# Minibinder design against a lipase secretion chaperone

Target, a lipase secretion chaperone from Gammaproteobacteria (possibly a single domain): DVYRDRLSTEEKAAAIDRLRASLPEDQQESVLPQLQSELQQQTAALQAAGAGPEAIRQMRQQLVGAEATTRLEQLDRQRSAWKGRLDDYFAEKSRIEGNTGLSEADRRAAVERLAEERFSEQERLRLGALEQMRQAEQR

Starting binder, 92 residues: SESEKLADEIIEILISYIFKLSETMERVAEADDDDDDDDAIAPALRASEQTLEDIEELQEIFPDLFDENPELKKLLNFIISLIYSFFAKFSD

Backbone model:
Amino acid sequence: DVYRDRLSTEEKAAAIDRLRASLPEDQQESVLPQLQSELQQQTAALQAAGAGPEAIRQMRQQLVGAEATTRLEQLDRQRSAWKGRLDDYFAEKSRIEGNTGLSEADRRAAVERLAEERFSEQERLRLGALEQMRQAEQR
Amino acid sequence: SESEKLADEIIEILISYIFKLSETMERVAEADDDDDDDDAIAPALRASEQTLEDIEELQEIFPDLFDENPELKKLLNFIISLIYSFFAKFSD
């Protein structure tokens, strides 16, 4: 009862029930969460040891193969680009917020325009979450 | 087959993400009436962000599996929409 209410959408509950019913009985031991955890764990270990991107590439190739490794490297680049966009945004936002030549209303409007110029609607939702996480971490 | 076995494991992972996200969002909903509101929200946003990143990684490891299994893709898209609905709650 409570379990179904927490997942509340009728489609969601039905899909989960069908998927669980379709699983083989011997799927008690799952390999995939261990693989994903091992990728993350070995990446962190190599980075802590000062290893470069080639060592990370070789480790990934051993665990998931060459094609998946290429896609993961593309994901790394996308995440690095995202971080750069965030850093640039926060730097410019800080400049606007420090501009005493603007009223507070004008500063808020300028920050809103900046976000709209640099990020899609969906990206702005993620940005808002990141801003709230940053504020909590500064406490 | 190995492909079917892998798809079944991915289903289990996606289901576990749904359970964890649901529990996290429920804790935030329960905390809304409490002064500890801020203490619950940031960890929930971080868990949601981490889940989104894990899903992105999973898609890059096994893209064909999602293309070949519409139920997996539907479930994955549901999780993504759930996360963004959660983000939207704290943007507005």
């Amino acid at each position: 009862d409570v379990y179904r209410d927490r997942l509340s959408t009728e489609e969601k509950a039905a899909a989960i029930d069908r998927l669980r019913a379709s699983l083989p009985e011997d799927q008690q031991e799952s390999v995939l969460p261990q693989l994903q955890s091992e990728l993350q764990q070995q990446t962190a270990a190599l980075q802590a040891a000062g290893a470069g991107p080639e060592a990370i590439r070789q480790m990934r190739q051993q665990l998931v193969g060459a094609e998946a490794t290429t896609r993961l490297e593309q994901l790394d680049r996308q995440r690095s680009a995202w971080k750069g966009r965030l850093d640039d945004y926060f730097a410019e936002k800080s400049r606007i917020e420090g501009n005493t030549g603007l009223s507070e209303a004008d500063r808020r409007a300028a920050v809103e325009r900046l976000a709209e110029e640099r990020f899609s609607e969906q990206e702005r939702l993620r940005l808002g979450a990141l801003e709230q996480m940053r504020q909590a971490e500064q406490r | 087959s190995e492909s079917e076995k892998l798809a079944d494991e991915i289903i289990e992972i996606l289901i576990s993400y749904i359970f964890k996200l649901s529990e996290t969002m429920e804790r935030v909903a329960e905390a809304d009436d409490d002064d500890d509101d801020d203490d619950a929200i940031a960890p929930a946003l971080r868990a949601s962000e981490q889940t989104l990143e894990d899903i992105e990684e999973l898609q890059e490891i096994f893209p064909d599996l999602f293309d070949e299994n519409p139920e997996l893709k539907k479930l994955l898209n549901f999780i993504i929409s759930l996360i963004y609905s959660f983000f939207a709650k704290f943007s507005d």

The target site is mostly helical, with hydrophobic patches around Leu32, Leu72 and Leu125 to Met133, bordered by glutamines and arginines. The binder lays helix 2 along this surface, with further contacts from helices 1, 3 and 4. All structures and binding effects here are predicted by computation, not measured. Every mutation is in the binder, and each variant is compared with the working design, the best so far.

Variant 1. The predicted effect of Phe90Arg on binding is neutral. Both side chains only graze target Gln132 from helix 4, so the ring apparently has little to lose. Elsewhere, binder Glu57 gains a salt bridge to target Arg79, while binder Asp38 loses one to target Arg139.

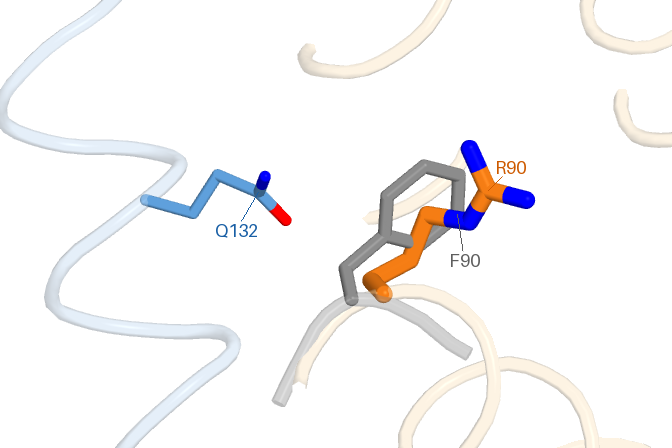
Phe90Arg beside target Gln132, with the old side chain gray, the new one orange and target residues blue. Dashes in these pictures mark polar contacts in a single prediction; only those that persist from model to model count as bonds in the text.

Variant 2. With Ser22Pro, Glu60Arg and Phe62Pro applied, predicted binding is greatly reduced. No reliable pose emerges. In the working design, Ser22 is peripheral, Glu60 lies against target Arg71 and Leu75, and Phe62 rests on target Leu32. Repulsion from Arg71 or a proline distorting helix 1 could be responsible, but the mutations cannot be separated.

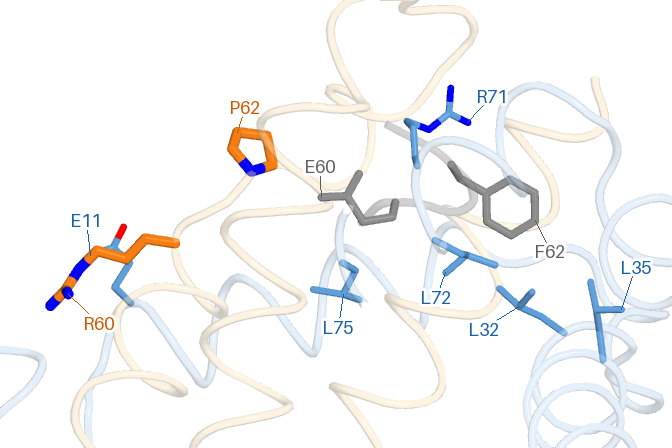
Glu60Arg and Phe62Pro overlaid on the earlier pose, near target Leu32, Arg71, Leu72 and Leu75.

Variant 3. Combining Ile18Asp, Phe62Met and Tyr84Thr gives a binder expected to bind about as strongly as the working design. The pose shifts. Met62 keeps the hydrophobic contact with target Leu32, and Asp18 newly meets target Ile16, while Thr84 loses the tyrosine's hold on target Gln122 and Leu125. Gains and losses may cancel.

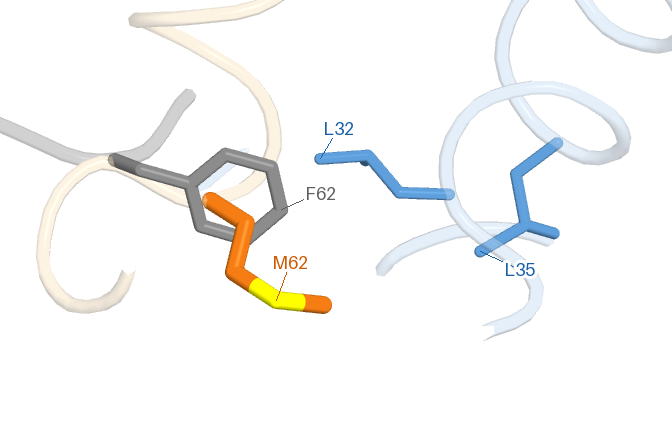
Phe62Met beside target Leu32 and Leu35.

Variant 4. If the binder acquires Asp8Pro, the modelled complex is about as stable as before. This helix 1 position trades target Leu23 for Pro24 and Gln27. Proline usually disrupts helices, but may be tolerated this near the start of one.

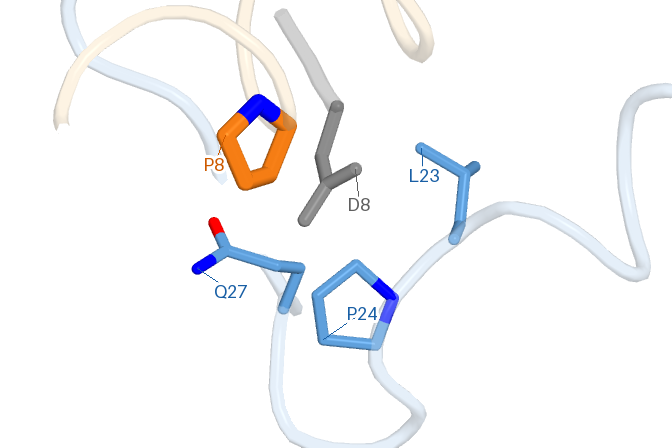
Asp8Pro with target Leu23, Pro24 and Gln27.

Variant 5. The binder bearing Ile41Phe, Asp54Leu and Glu57Lys is predicted to engage the target far less tightly than the working design. It has no dependable pose. Ile41 is marginal, but Asp54 and Glu57 both hydrogen-bond to target Gln36 and Gln40. Leucine's side chain cannot hydrogen-bond and lysine reverses the charge, so disruption of this polar network is a plausible cause.

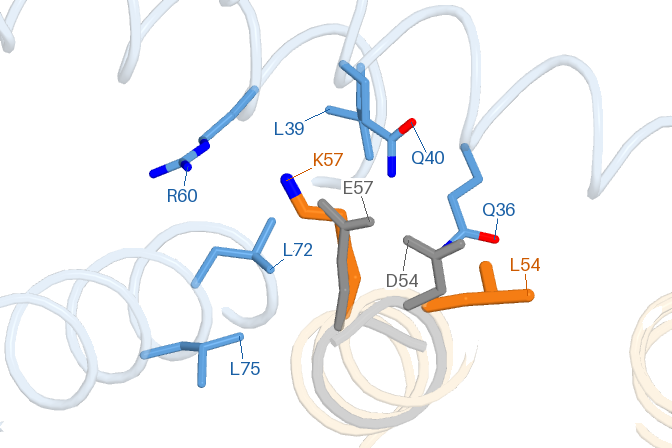
Asp54Leu and Glu57Lys overlaid on the earlier pose, near target Gln36, Leu39, Gln40 and Arg60.

Variant 6. The computed effect of Leu45Asp on binding is negative. Leu45, in helix 2, covers target Ala129, Gln132 and Met133. Aspartate keeps only Ala129 and Met133, the pose moves, and binder Glu9 and Phe62 leave target Leu32. Holding a carboxylate against a nonpolar patch probably costs hydration without providing a compensating partner.

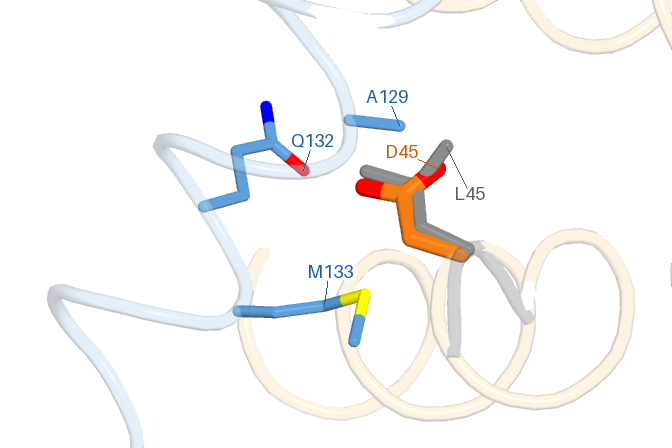
Leu45Asp against target Ala129, Gln132 and Met133.

Variant 7. With Tyr17Thr, Leu45Ile and Glu60Asp applied, binding is expected to be sharply reduced. The complex cannot be placed with confidence. The original residues brush target Gln36, cover the Met133 patch and meet Arg71, respectively. Each replacement favors a helix less than the residue it displaces, which may matter, but the contacts identify no single cause.

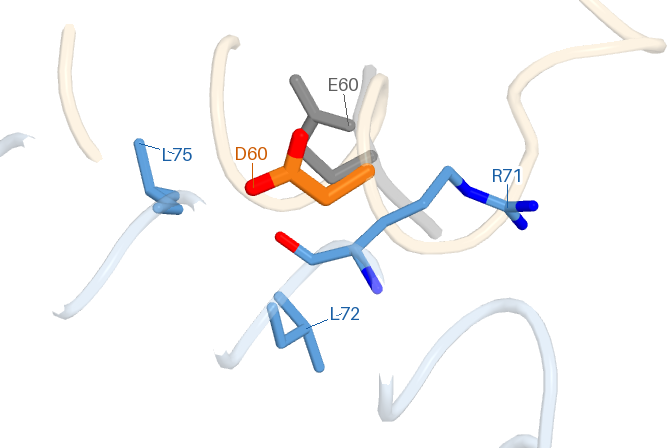
Glu60Asp overlaid on the earlier pose, near target Arg71, Leu72 and Leu75.

Variant 8. Together, Phe19Lys, Leu52Phe and Phe78Glu yield a binder predicted to bind about as strongly as the working design. Phe52 lies against target Arg126 as leucine does, although binder Glu56 loses its salt bridge to that arginine. Positions 19 and 78 have little or no target contact before or after, which may be why they accept charges.

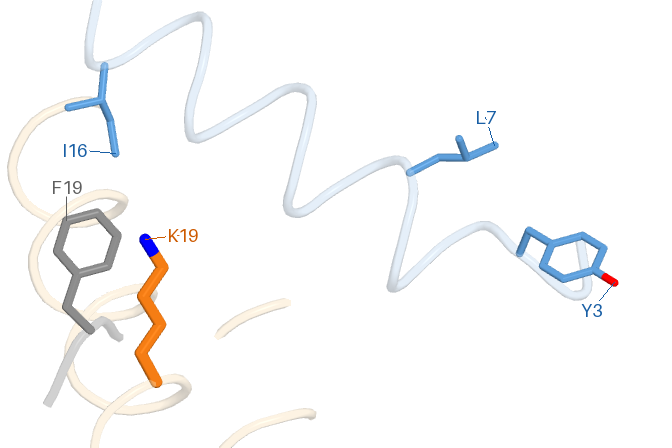
Phe19Lys near target Tyr3, Leu7 and Ile16.

Variant 9. Assuming the binder acquires Ile41Val, Arg46Lys and Phe90Tyr, the complex should, by prediction, be roughly as stable as before. Positions 41 and 90 still only skim target Gln132. Lys46 keeps the contact with target Met133 but drops the salt bridge to Glu137, suggesting that this pairing adds little.

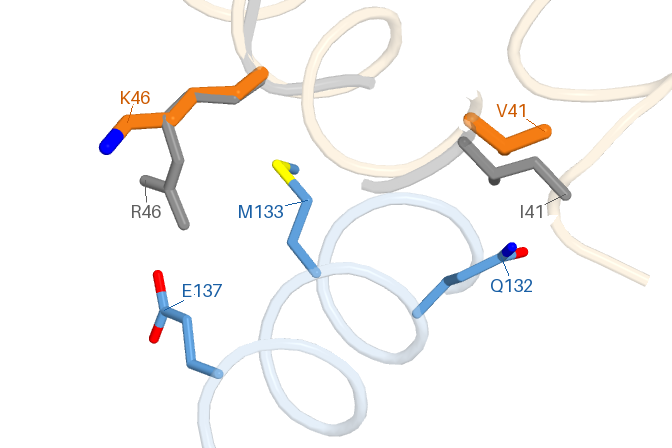
Arg46Lys and Ile41Val with target Gln132, Met133 and Glu137.

Variant 10. The binder bearing Phe78Glu alone is modelled to engage the target about as tightly as the working design. Phenylalanine has no consistent partner here, whereas glutamate reaches target Arg4 without forming a salt bridge. The bridge from binder Asp38 to target Arg139 again disappears at no evident net cost.

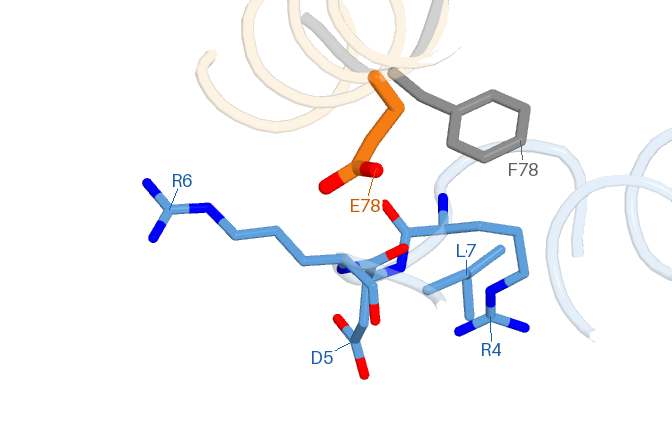
Phe78Glu near target Arg4, Asp5, Arg6 and Leu7.

Variant 11. The predicted effect of Lys5Phe, Glu56Arg and Leu58Ile on binding is strongly negative. No trustworthy pose remains. In the working design, Lys5 has a backbone hydrogen bond with target Gln27, Leu58 grazes Gln36, and Glu56 bridges Arg79 and Arg126. Placing a third arginine between those two is the likeliest problem, though it is not tested alone.

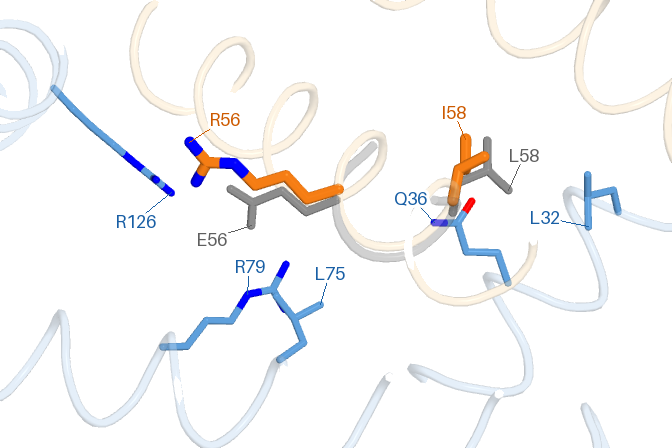
Glu56Arg and Leu58Ile overlaid on the earlier pose, near target Gln36, Leu75, Arg79 and Arg126.

Variant 12. With Glu60Ala applied, predicted binding is enhanced. Alanine preserves the backbone hydrogen bond and packing with target Arg71, and exchanges target Leu75 for Leu72. Binder Leu58 also settles onto target Gln36. The glutamate forms no salt bridge here, so a small, uncharged, helix-favoring residue may simply seat helix 2 better. This becomes the working design.

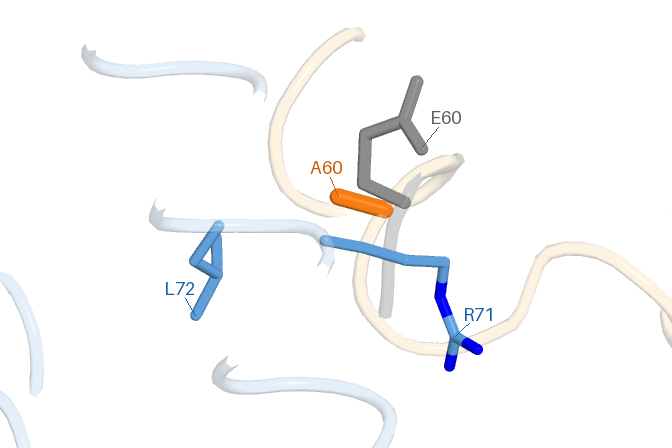
Glu60Ala beside target Arg71 and Leu72.

Variant 13. Adding Ile10Leu, Ala42Ile and Leu45Phe gives a binder computed to bind more strongly than the working design. Position 10 stays on target Leu32. Ile42 packs against target Ala136, which alanine hardly reaches, and Phe45 keeps Ala129 and Met133 while trading Gln132 for Leu130. Binder Glu9 gains a hydrogen bond to the backbone of target Val31, and Glu56 loses its bridge to target Arg126. Fuller hydrophobic coverage probably helps, although no one mutation can be credited. All three are carried forward.

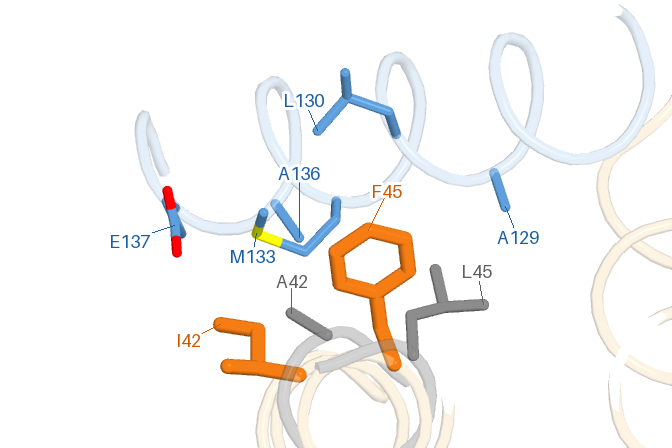
Leu45Phe and Ala42Ile against target Ala129, Leu130, Met133 and Ala136.

Variant 14. If the binder acquires Leu58Val, the complex is expected to be less stable. Leucine now rests on target Gln36, which the shorter valine scarcely reaches. Binder Glu9 and Ile13 also lose their packing with target Leu32. Valine's shorter reach and poorer fit to a helix may both contribute.

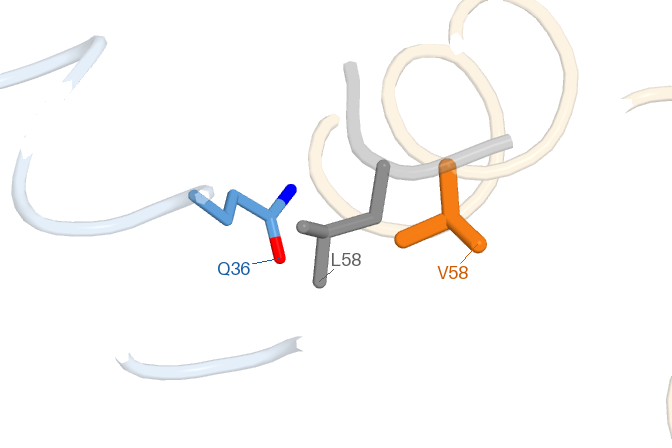
Leu58Val beside target Gln36.

Variant 15. The binder bearing Arg46Lys is predicted to engage the target about as tightly as the working design. The salt bridge to target Glu137 fades to a glancing contact. This single mutation supports the inference from variant 9 that the bridge is dispensable.

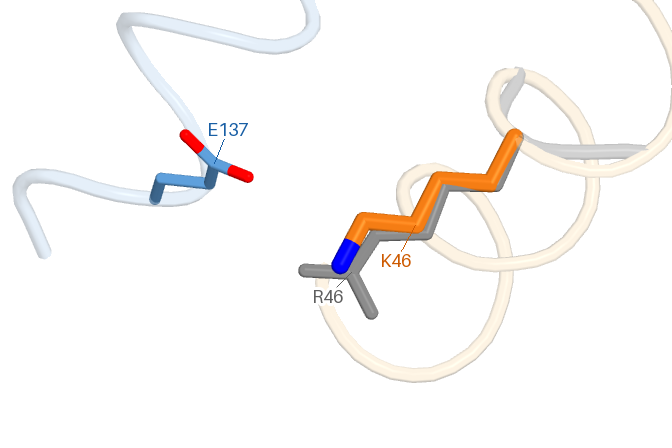
Arg46Lys beside target Glu137.

Variant 16. The modelled effect of Lys5Arg, Leu52Tyr and Phe90Tyr on binding is neutral. Arg5 comes to brush target Val31, and Tyr52 meets target Arg126 more fully than leucine now does. Tyr90 loses target Ala129 and only grazes Gln132. These small changes appear to offset one another.

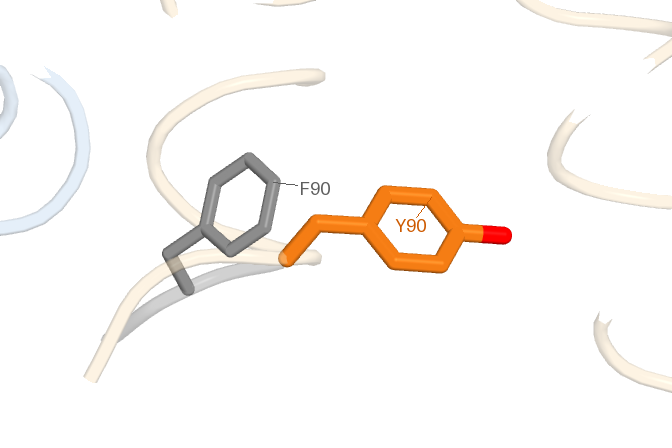
Phe90Tyr, with no target residue near enough to be drawn.

The best design overall is variant 13, which carries Ile10Leu, Ala42Ile, Leu45Phe and Glu60Ala. It is predicted to bind better than the starting binder, with a confidently modelled interface.

Final binder: SESEKLADELIEILISYIFKLSETMERVAEADDDDDDDDAIIPAFRASEQTLEDIEELQAIFPDLFDENPELKKLLNFIISLIYSFFAKFSD

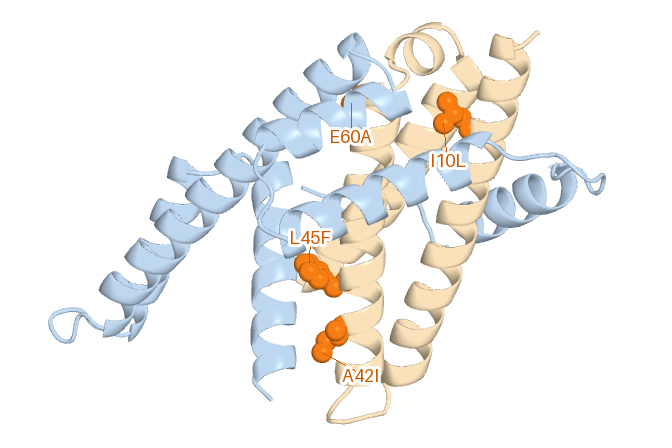
The final complex, with the target pale blue, the binder pale orange and the mutated side chains as orange spheres.

The predictions favor hydrophobic coverage at both ends of the site. Binder Ile42 and Phe45 cover the target surface from Ala129 to Ala136, with Tyr84 and Phe87 alongside on target Leu125. At the other end, binder Leu10, Ile13 and Phe62 gather around target Leu32.

Between these patches, the models favor keeping binder Asp54 and Glu57 opposite target Gln36 and Gln40, and acidic residues at 49, 56 and 57 opposite target Arg79 and Arg126, although this rests on contacts and combined mutations. Single mutations support a small, uncharged residue at 60 and leucine over valine at 58. Binder positions 8, 46, 78 and 90 tolerate the substitutions tried, and the outlying salt bridges seem optional.

The clearest things to avoid are aspartate at binder position 45 and a shortened side chain at 58. Positive charge at 56, 57 or 60 is also suspect, since each appears only in a combination with far weaker predicted binding.